The starting design was a 94-residue minibinder directed at an OstA family protein from Sphingomonas.

Target: MRLLLSSIVVLSLATPALAQQRHNSEAPIDFGADHIELQDKANRAILTGNVSVKQAEMTLTSARMTVAYTGQVVDGSPQVSRLDAAGSVVVTRPDQTARSQYAIYDLNQRTILMMGDVTLTQGGNVTHSQRLTLNLAEAQPHATLSGGRVTGTFSVPKRN

Starting design: MEKEERKEIGKEIYDYFSKLKKPSKKDIKAVLGFLLFGSNGISFSISKSGVKSIKKEIKSLDPYNLIFNLFILTKNGYYDEVEEILKELEKRLQ

In silico complex, binder last:
Amino acid sequence: MRLLLSSIVVLSLATPALAQQRHNSEAPIDFGADHIELQDKANRAILTGNVSVKQAEMTLTSARMTVAYTGQVVDGSPQVSRLDAAGSVVVTRPDQTARSQYAIYDLNQRTILMMGDVTLTQGGNVTHSQRLTLNLAEAQPHATLSGGRVTGTFSVPKRN
Amino acid sequence: MEKEERKEIGKEIYDYFSKLKKPSKKDIKAVLGFLLFGSNGISFSISKSGVKSIKKEIKSLDPYNLIFNLFILTKNGYYDEVEEILKELEKRLQ
């Protein structure tokens, strides 16, 4: 499963290489919600209701989110460091969709940890796990699934 | 709202931000970043239902969240609600 699946995943990523781009974790971030409470002294914003986050080609949606940042919003210098999402989390990228109950996007480490009933859909393949780590720092971002039983369904391209 | 009332509210906002007695270039950049450009590429938007919720909270919001919502509503084009917050800020400065 290790290298052969990694090679298959690399081949799948290479096939859409012309349309696939590295995730830029320094790209602008657009937040949307039904309610946003700023707790600037605590360096966080609390987002509730139909939360959406867009950064470059990645979209994250959830029911609730805490945005942690350094600096101060009222000083015009906030720098987001972490997003903690909860409630029907969906992370969407050009060639994959991941769903979970919780997610943590660490912008400094450029990782997204998804937890709780995780489903990853990629290229017609569906994988289930309890945890998923998306490493966004590499030129070929990859997913690592773990926790409990990891299961999946593969679509095999037809060749004649 | 009448032209003279808009000018008075605009003056109150100007006076509020000009409380920085000798604003440095850093202070001016920070205020502009907060109000006009969103610093470090961050933007916030709010739904129509969220705007209705803000209107109910205006009188109880702390000053940080009043200014924060003023920023969000301005950037998202909810100018009637911006005027409501400006009137509340004017009231608190009296």

Structures and binding changes alike were computed, and none was measured in the laboratory. The binder laid its only strand alongside a target strand, with G41, S43, S45 and S47 pairing backbone to backbone with target I29, F31 and A33. Binder I42 and F44 packed against hydrophobic target side chains, while helices 2 and 4 reached the surface around target L38, V74 and P78. Each variant was made from the best design so far, called the parent.

The first variant combined S43Q, S45L and F68Y. Both serines paired with the target strand, S43 also hydrogen-bonded to target D30, and F68 packed against target I36 and L38. Computed binding fell sharply. No reliable complex emerged, so the bulkier strand residues and the added hydroxyl could not be judged separately.

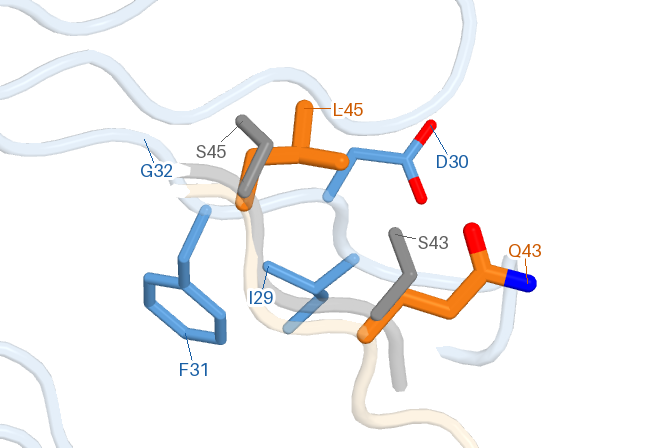
S45L and S43Q beside target I29, D30, F31 and G32, with old side chains gray, new ones orange and target residues blue. The close-ups each come from a single predicted structure, whose polar contacts are dashed; only those that persist from model to model count as bonds in the text.

N69H altered a helix 4 residue that had no lasting contact with the target. The predicted effect was positive, and this variant became the parent. Histidine formed a hydrogen bond to the backbone of target I36, probably reaching a strand-edge partner that the shorter asparagine could not.

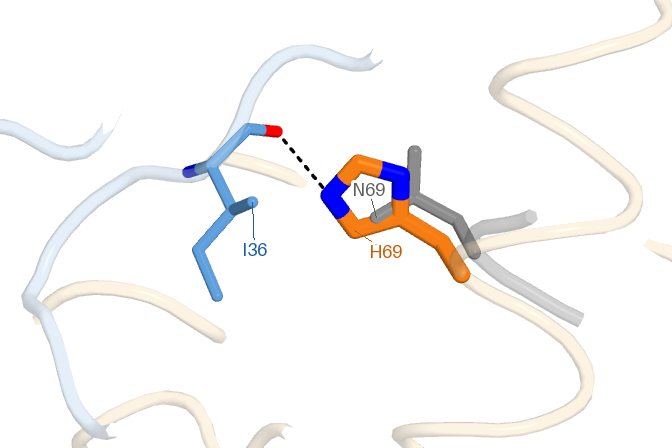
N69H with target I36.

F34M, L36F and F68Y came next. In the parent, F34 rested on target L38 and V73, L36 grazed target G76, and F68 covered target I36 and L38. The variant was expected to be a much weaker binder. Its placement was uncertain, and although both variants containing F68Y fared badly, neither isolated it.

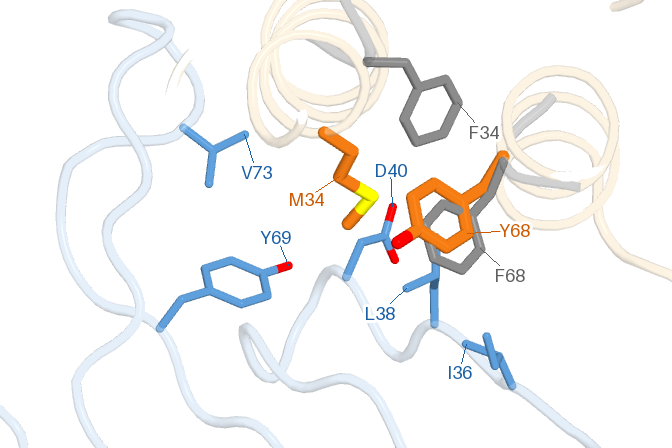
F68Y and F34M with target I36, L38, D40, Y69 and V73.

N65Q lengthened a helix 4 side chain that both packed against target L38 and hydrogen-bonded to its backbone. Computed binding went down. Glutamine kept the hydrogen bond but lost the packing, and binder E57 let go of target H35. The shorter amide apparently fitted this spot more closely.

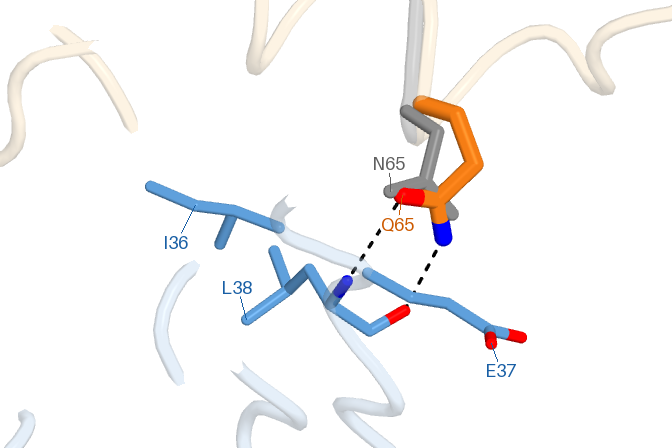
N65Q beside target I36, E37 and L38.

I46A trimmed a strand residue that, in the parent, lay against target I36. The predicted effect was strongly negative. The model could no longer place the binder reliably. Alanine offers less hydrophobic surface and favors strands less than isoleucine does, so weaker packing or a less stable strand may have been responsible.

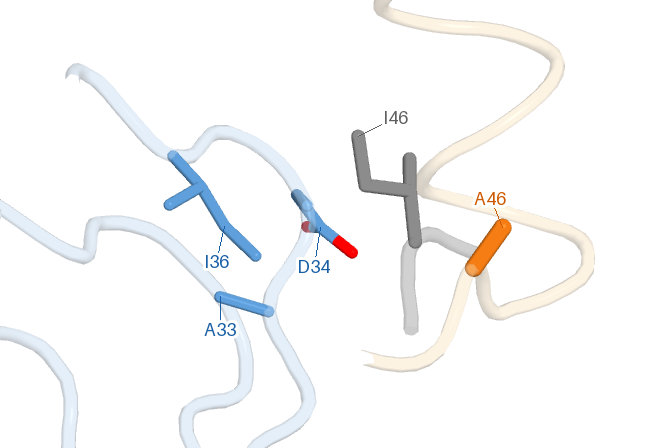
I46A near target A33, D34 and I36.

Another variant carried S49D, F68K and I72Y. Binder S49 brushed target D34, I72 brushed target I36, and F68 sat on target I36 and L38. It was far inferior by the score and gave no dependable arrangement. A lysine on a hydrophobic patch and an aspartate near another aspartate were plausible liabilities, though neither was tested alone.

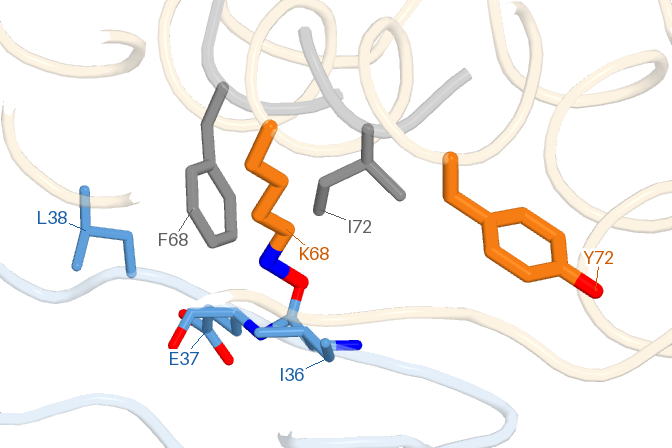
F68K and I72Y with target I36, E37 and L38.

N65L replaced the amide that bonded to and packed on target L38 with a hydrocarbon of similar size. Computed binding dropped steeply, and the complex became uncertain. Leucine cannot hydrogen-bond through its side chain. Together with the milder loss from glutamine, this suggested that the position needed both a polar group and the right length.

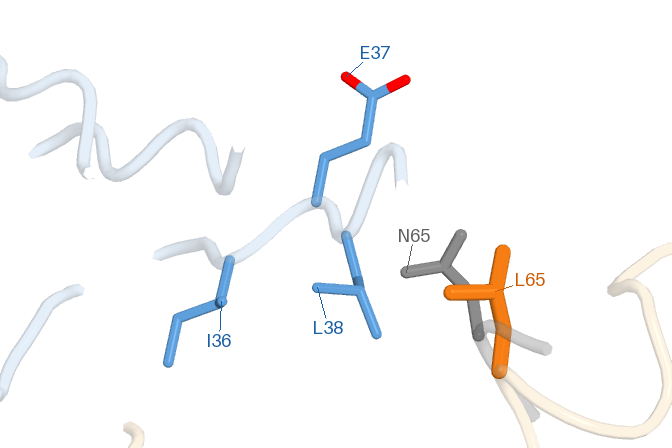
N65L beside target I36, E37 and L38.

N40S, Y64R and N65M were introduced together. Binder N40 and N65 hydrogen-bonded to the backbones of target P78 and L38, respectively, and Y64 leaned on target V74. A far weaker binder was predicted. No trustworthy structure was available to explain this, but methionine, like leucine, lacked the amide at position 65.

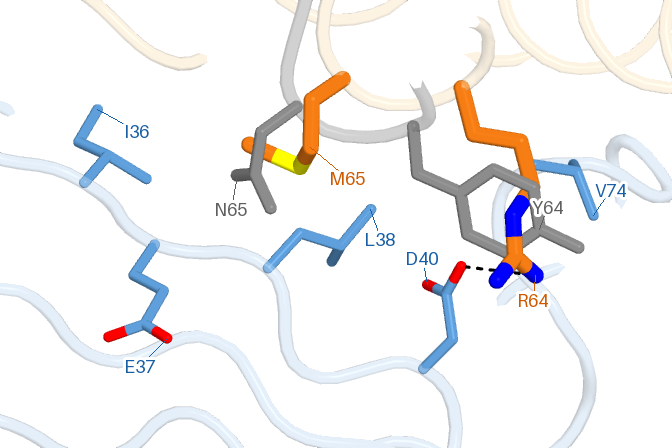
N65M and Y64R with target I36, E37, L38, D40 and V74.

F34L, E57N and H69Q changed the residues that met target L38 and V73, target H35, and the target I36 backbone, respectively. The predicted effect was large and negative. Binder Q69 preserved the backbone bond and I72 settled onto target I36, but L34 only skimmed target V73, N57 made no stable contact, and N65 stopped packing on target L38. Thinner coverage of that leucine may have contributed.

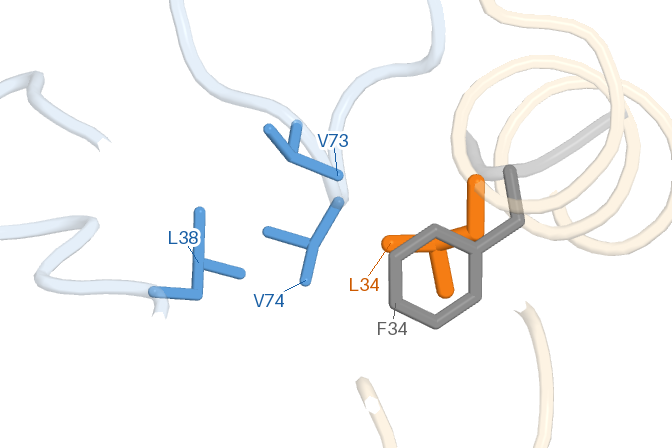
F34L with target L38, V73 and V74.

N40Q, G41I and I46Y acted on and just before the binder strand. N40 bonded to the target P78 backbone, G41 paired with target I29, and I46 touched target I36. The variant proved greatly inferior by the score, with no reliable binding mode. A branched residue replacing glycine might have strained the loop, but the other mutations could equally have been responsible.

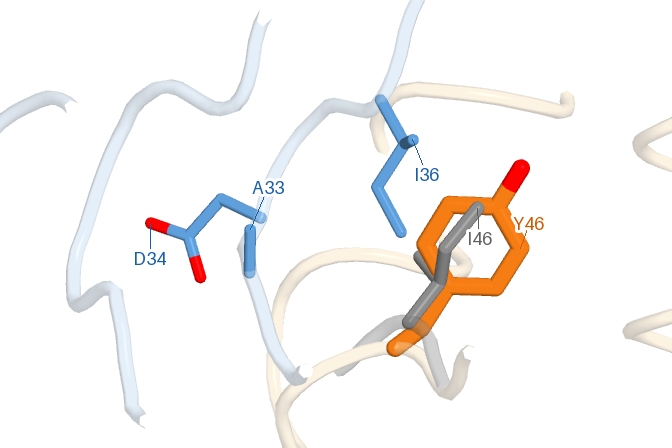
I46Y near target A33, D34 and I36.

L36Y, N40S and H69F altered one light contact, with target G76, and the hydrogen bonds to the backbones of target P78 and I36. Computed binding went down a long way. Binder Y36 packed on target S77 and P78, and K29, A30 and S47 gained packing too. However, both hydrogen bonds disappeared, as did the one from E57 to target H35. The added packing apparently could not replace these polar links.

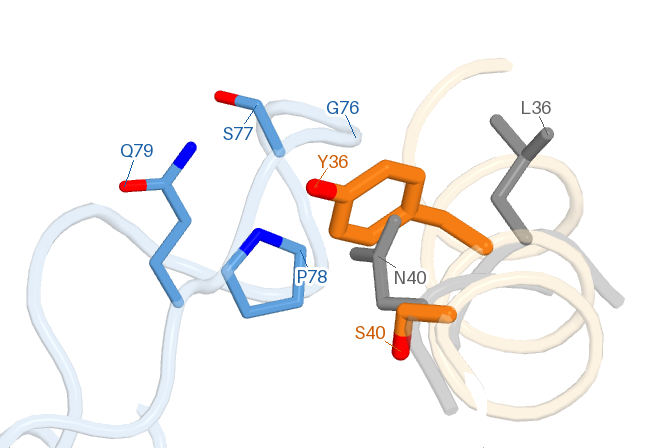
L36Y and N40S with target G76, S77, P78 and Q79.

F34V, N40M and H69F shrank the residue on target L38 and V73 and removed the polar groups bonding to target P78 and I36. This variant was expected to bind much more weakly. Its position on the target was unresolved, leaving the share of each mutation unknown.

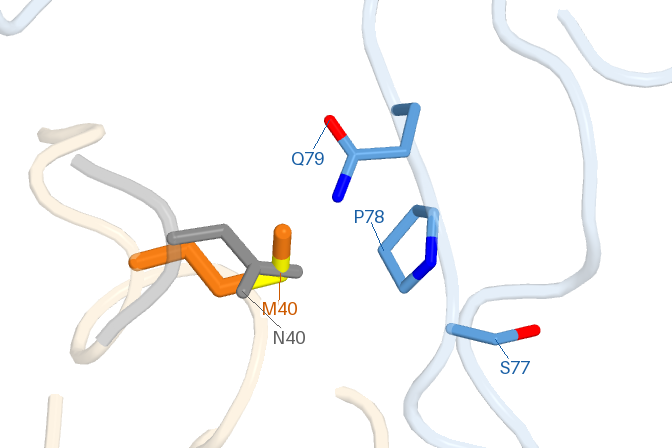
N40M, with the variant laid onto the parent's pose, near target S77, P78 and Q79.

In the variant with S45V, E57N and H69F, the replaced residues had bonded to target F31 and A33, target H35, and target I36, respectively. The predicted effect was heavily negative, and no convincing complex formed. Valine suits strands but has no hydroxyl, and phenylalanine could not supply histidine's hydrogen bond, so lost polar contacts were a possible cause.

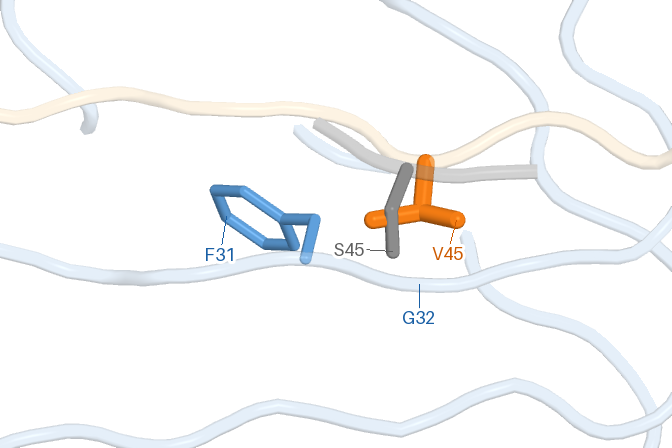
S45V beside target F31 and G32.

I54V shortened a helix 3 residue that made glancing contact with target H35. Computed binding was essentially unchanged, and the parent was retained. Valine made no persistent contact, suggesting that the original one had mattered little.

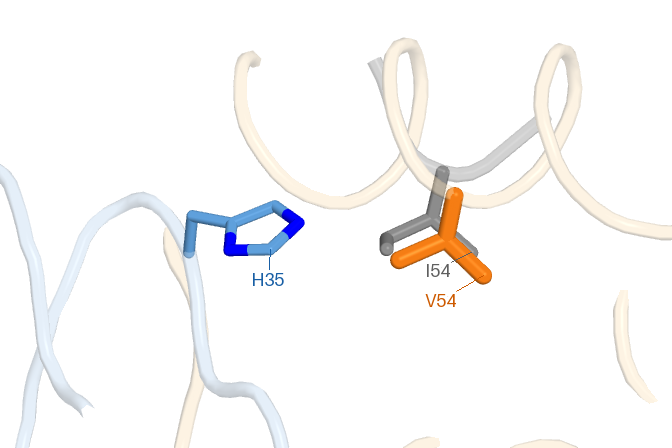
I54V with target H35.

S24P, A30L and K75R were then combined. Binder A30 only just reached target V74, while S24 and K75 had no regular target partners. The variant was superior by the score and became the parent. L30 packed on target V74, whereas P24 and R75 still made no steady contact. Binder F37, I42 and Y64 gained packing on target Y69, I29 and L38, respectively, although E57 lost its bond to target H35. Leucine's greater hydrophobic reach was a plausible explanation, but indirect effects of the other two mutations could not be excluded.

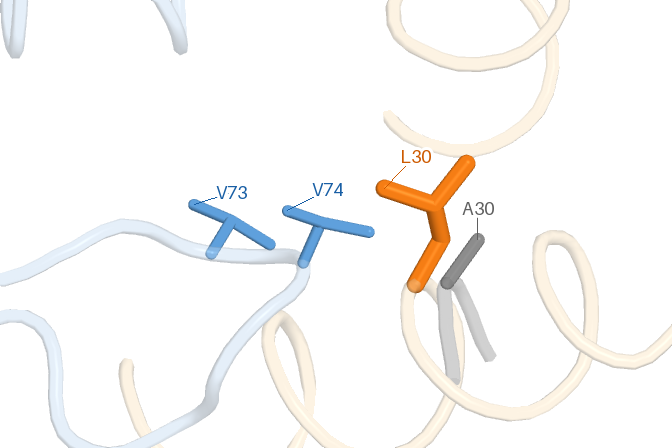
A30L with target V73 and V74.

I13A, F37M and N65Q followed. Binder I13 had no steady target contact, F37 lay across target Y69, V73 and P78, and N65 bonded to and packed on target L38. The variant was expected to be a weaker binder. M37 retained only target V73, and Q65 again kept its hydrogen bond without the packing. Elsewhere, binder I42 traded target I29 for P78, N40 gained a bond to the target G76 backbone, and F44 reached target A45. Because N65Q had lowered computed binding on its own, the loss could not be assigned to the missing aromatic ring.

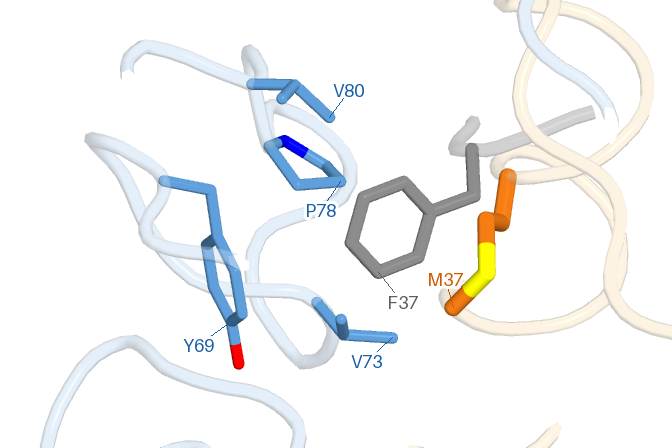
F37M with target Y69, V73, P78 and V80.

The best design overall carried N69H, S24P, A30L and K75R. It was far superior to the start by the score, and its interface was predicted with confidence.

Final design: MEKEERKEIGKEIYDYFSKLKKPPKKDIKLVLGFLLFGSNGISFSISKSGVKSIKKEIKSLDPYNLIFHLFILTRNGYYDEVEEILKELEKRLQ

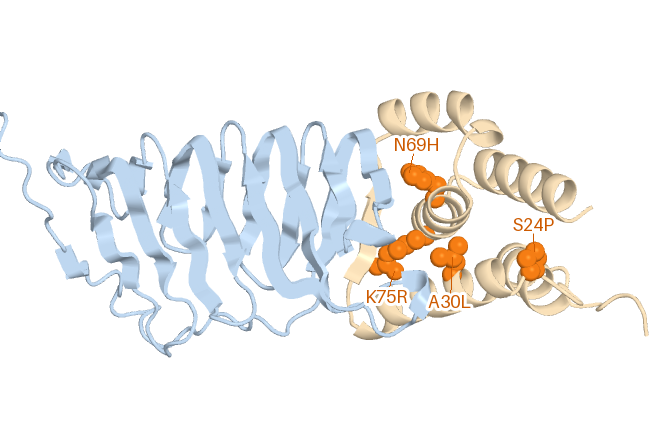
The final complex, with the target pale blue, the binder pale orange and side chains that differ from the start as orange spheres.

Against this target, the predictions favored a binder strand paired with target I29 to A33, with serines at binder positions 43, 45 and 47 and hydrophobic residues at 42, 44 and 46. They also favored polar side chains that reached the target backbone: binder N40 to target P78, N65 to target L38, and H69 to target I36. Around these links, the preferred design placed large hydrophobic groups (binder L30, F34, F37, Y64 and F68) over target I36, L38, Y69, V73 and V74. Single mutations gave the firmest guidance, which was to keep histidine at 69, avoid lengthening N65 or making it nonpolar, and avoid cutting I46 back to alanine. Combined mutations argued more tentatively against replacing the interface phenylalanines or trading hydrogen bonds for extra packing, while contact with target H35 appeared dispensable.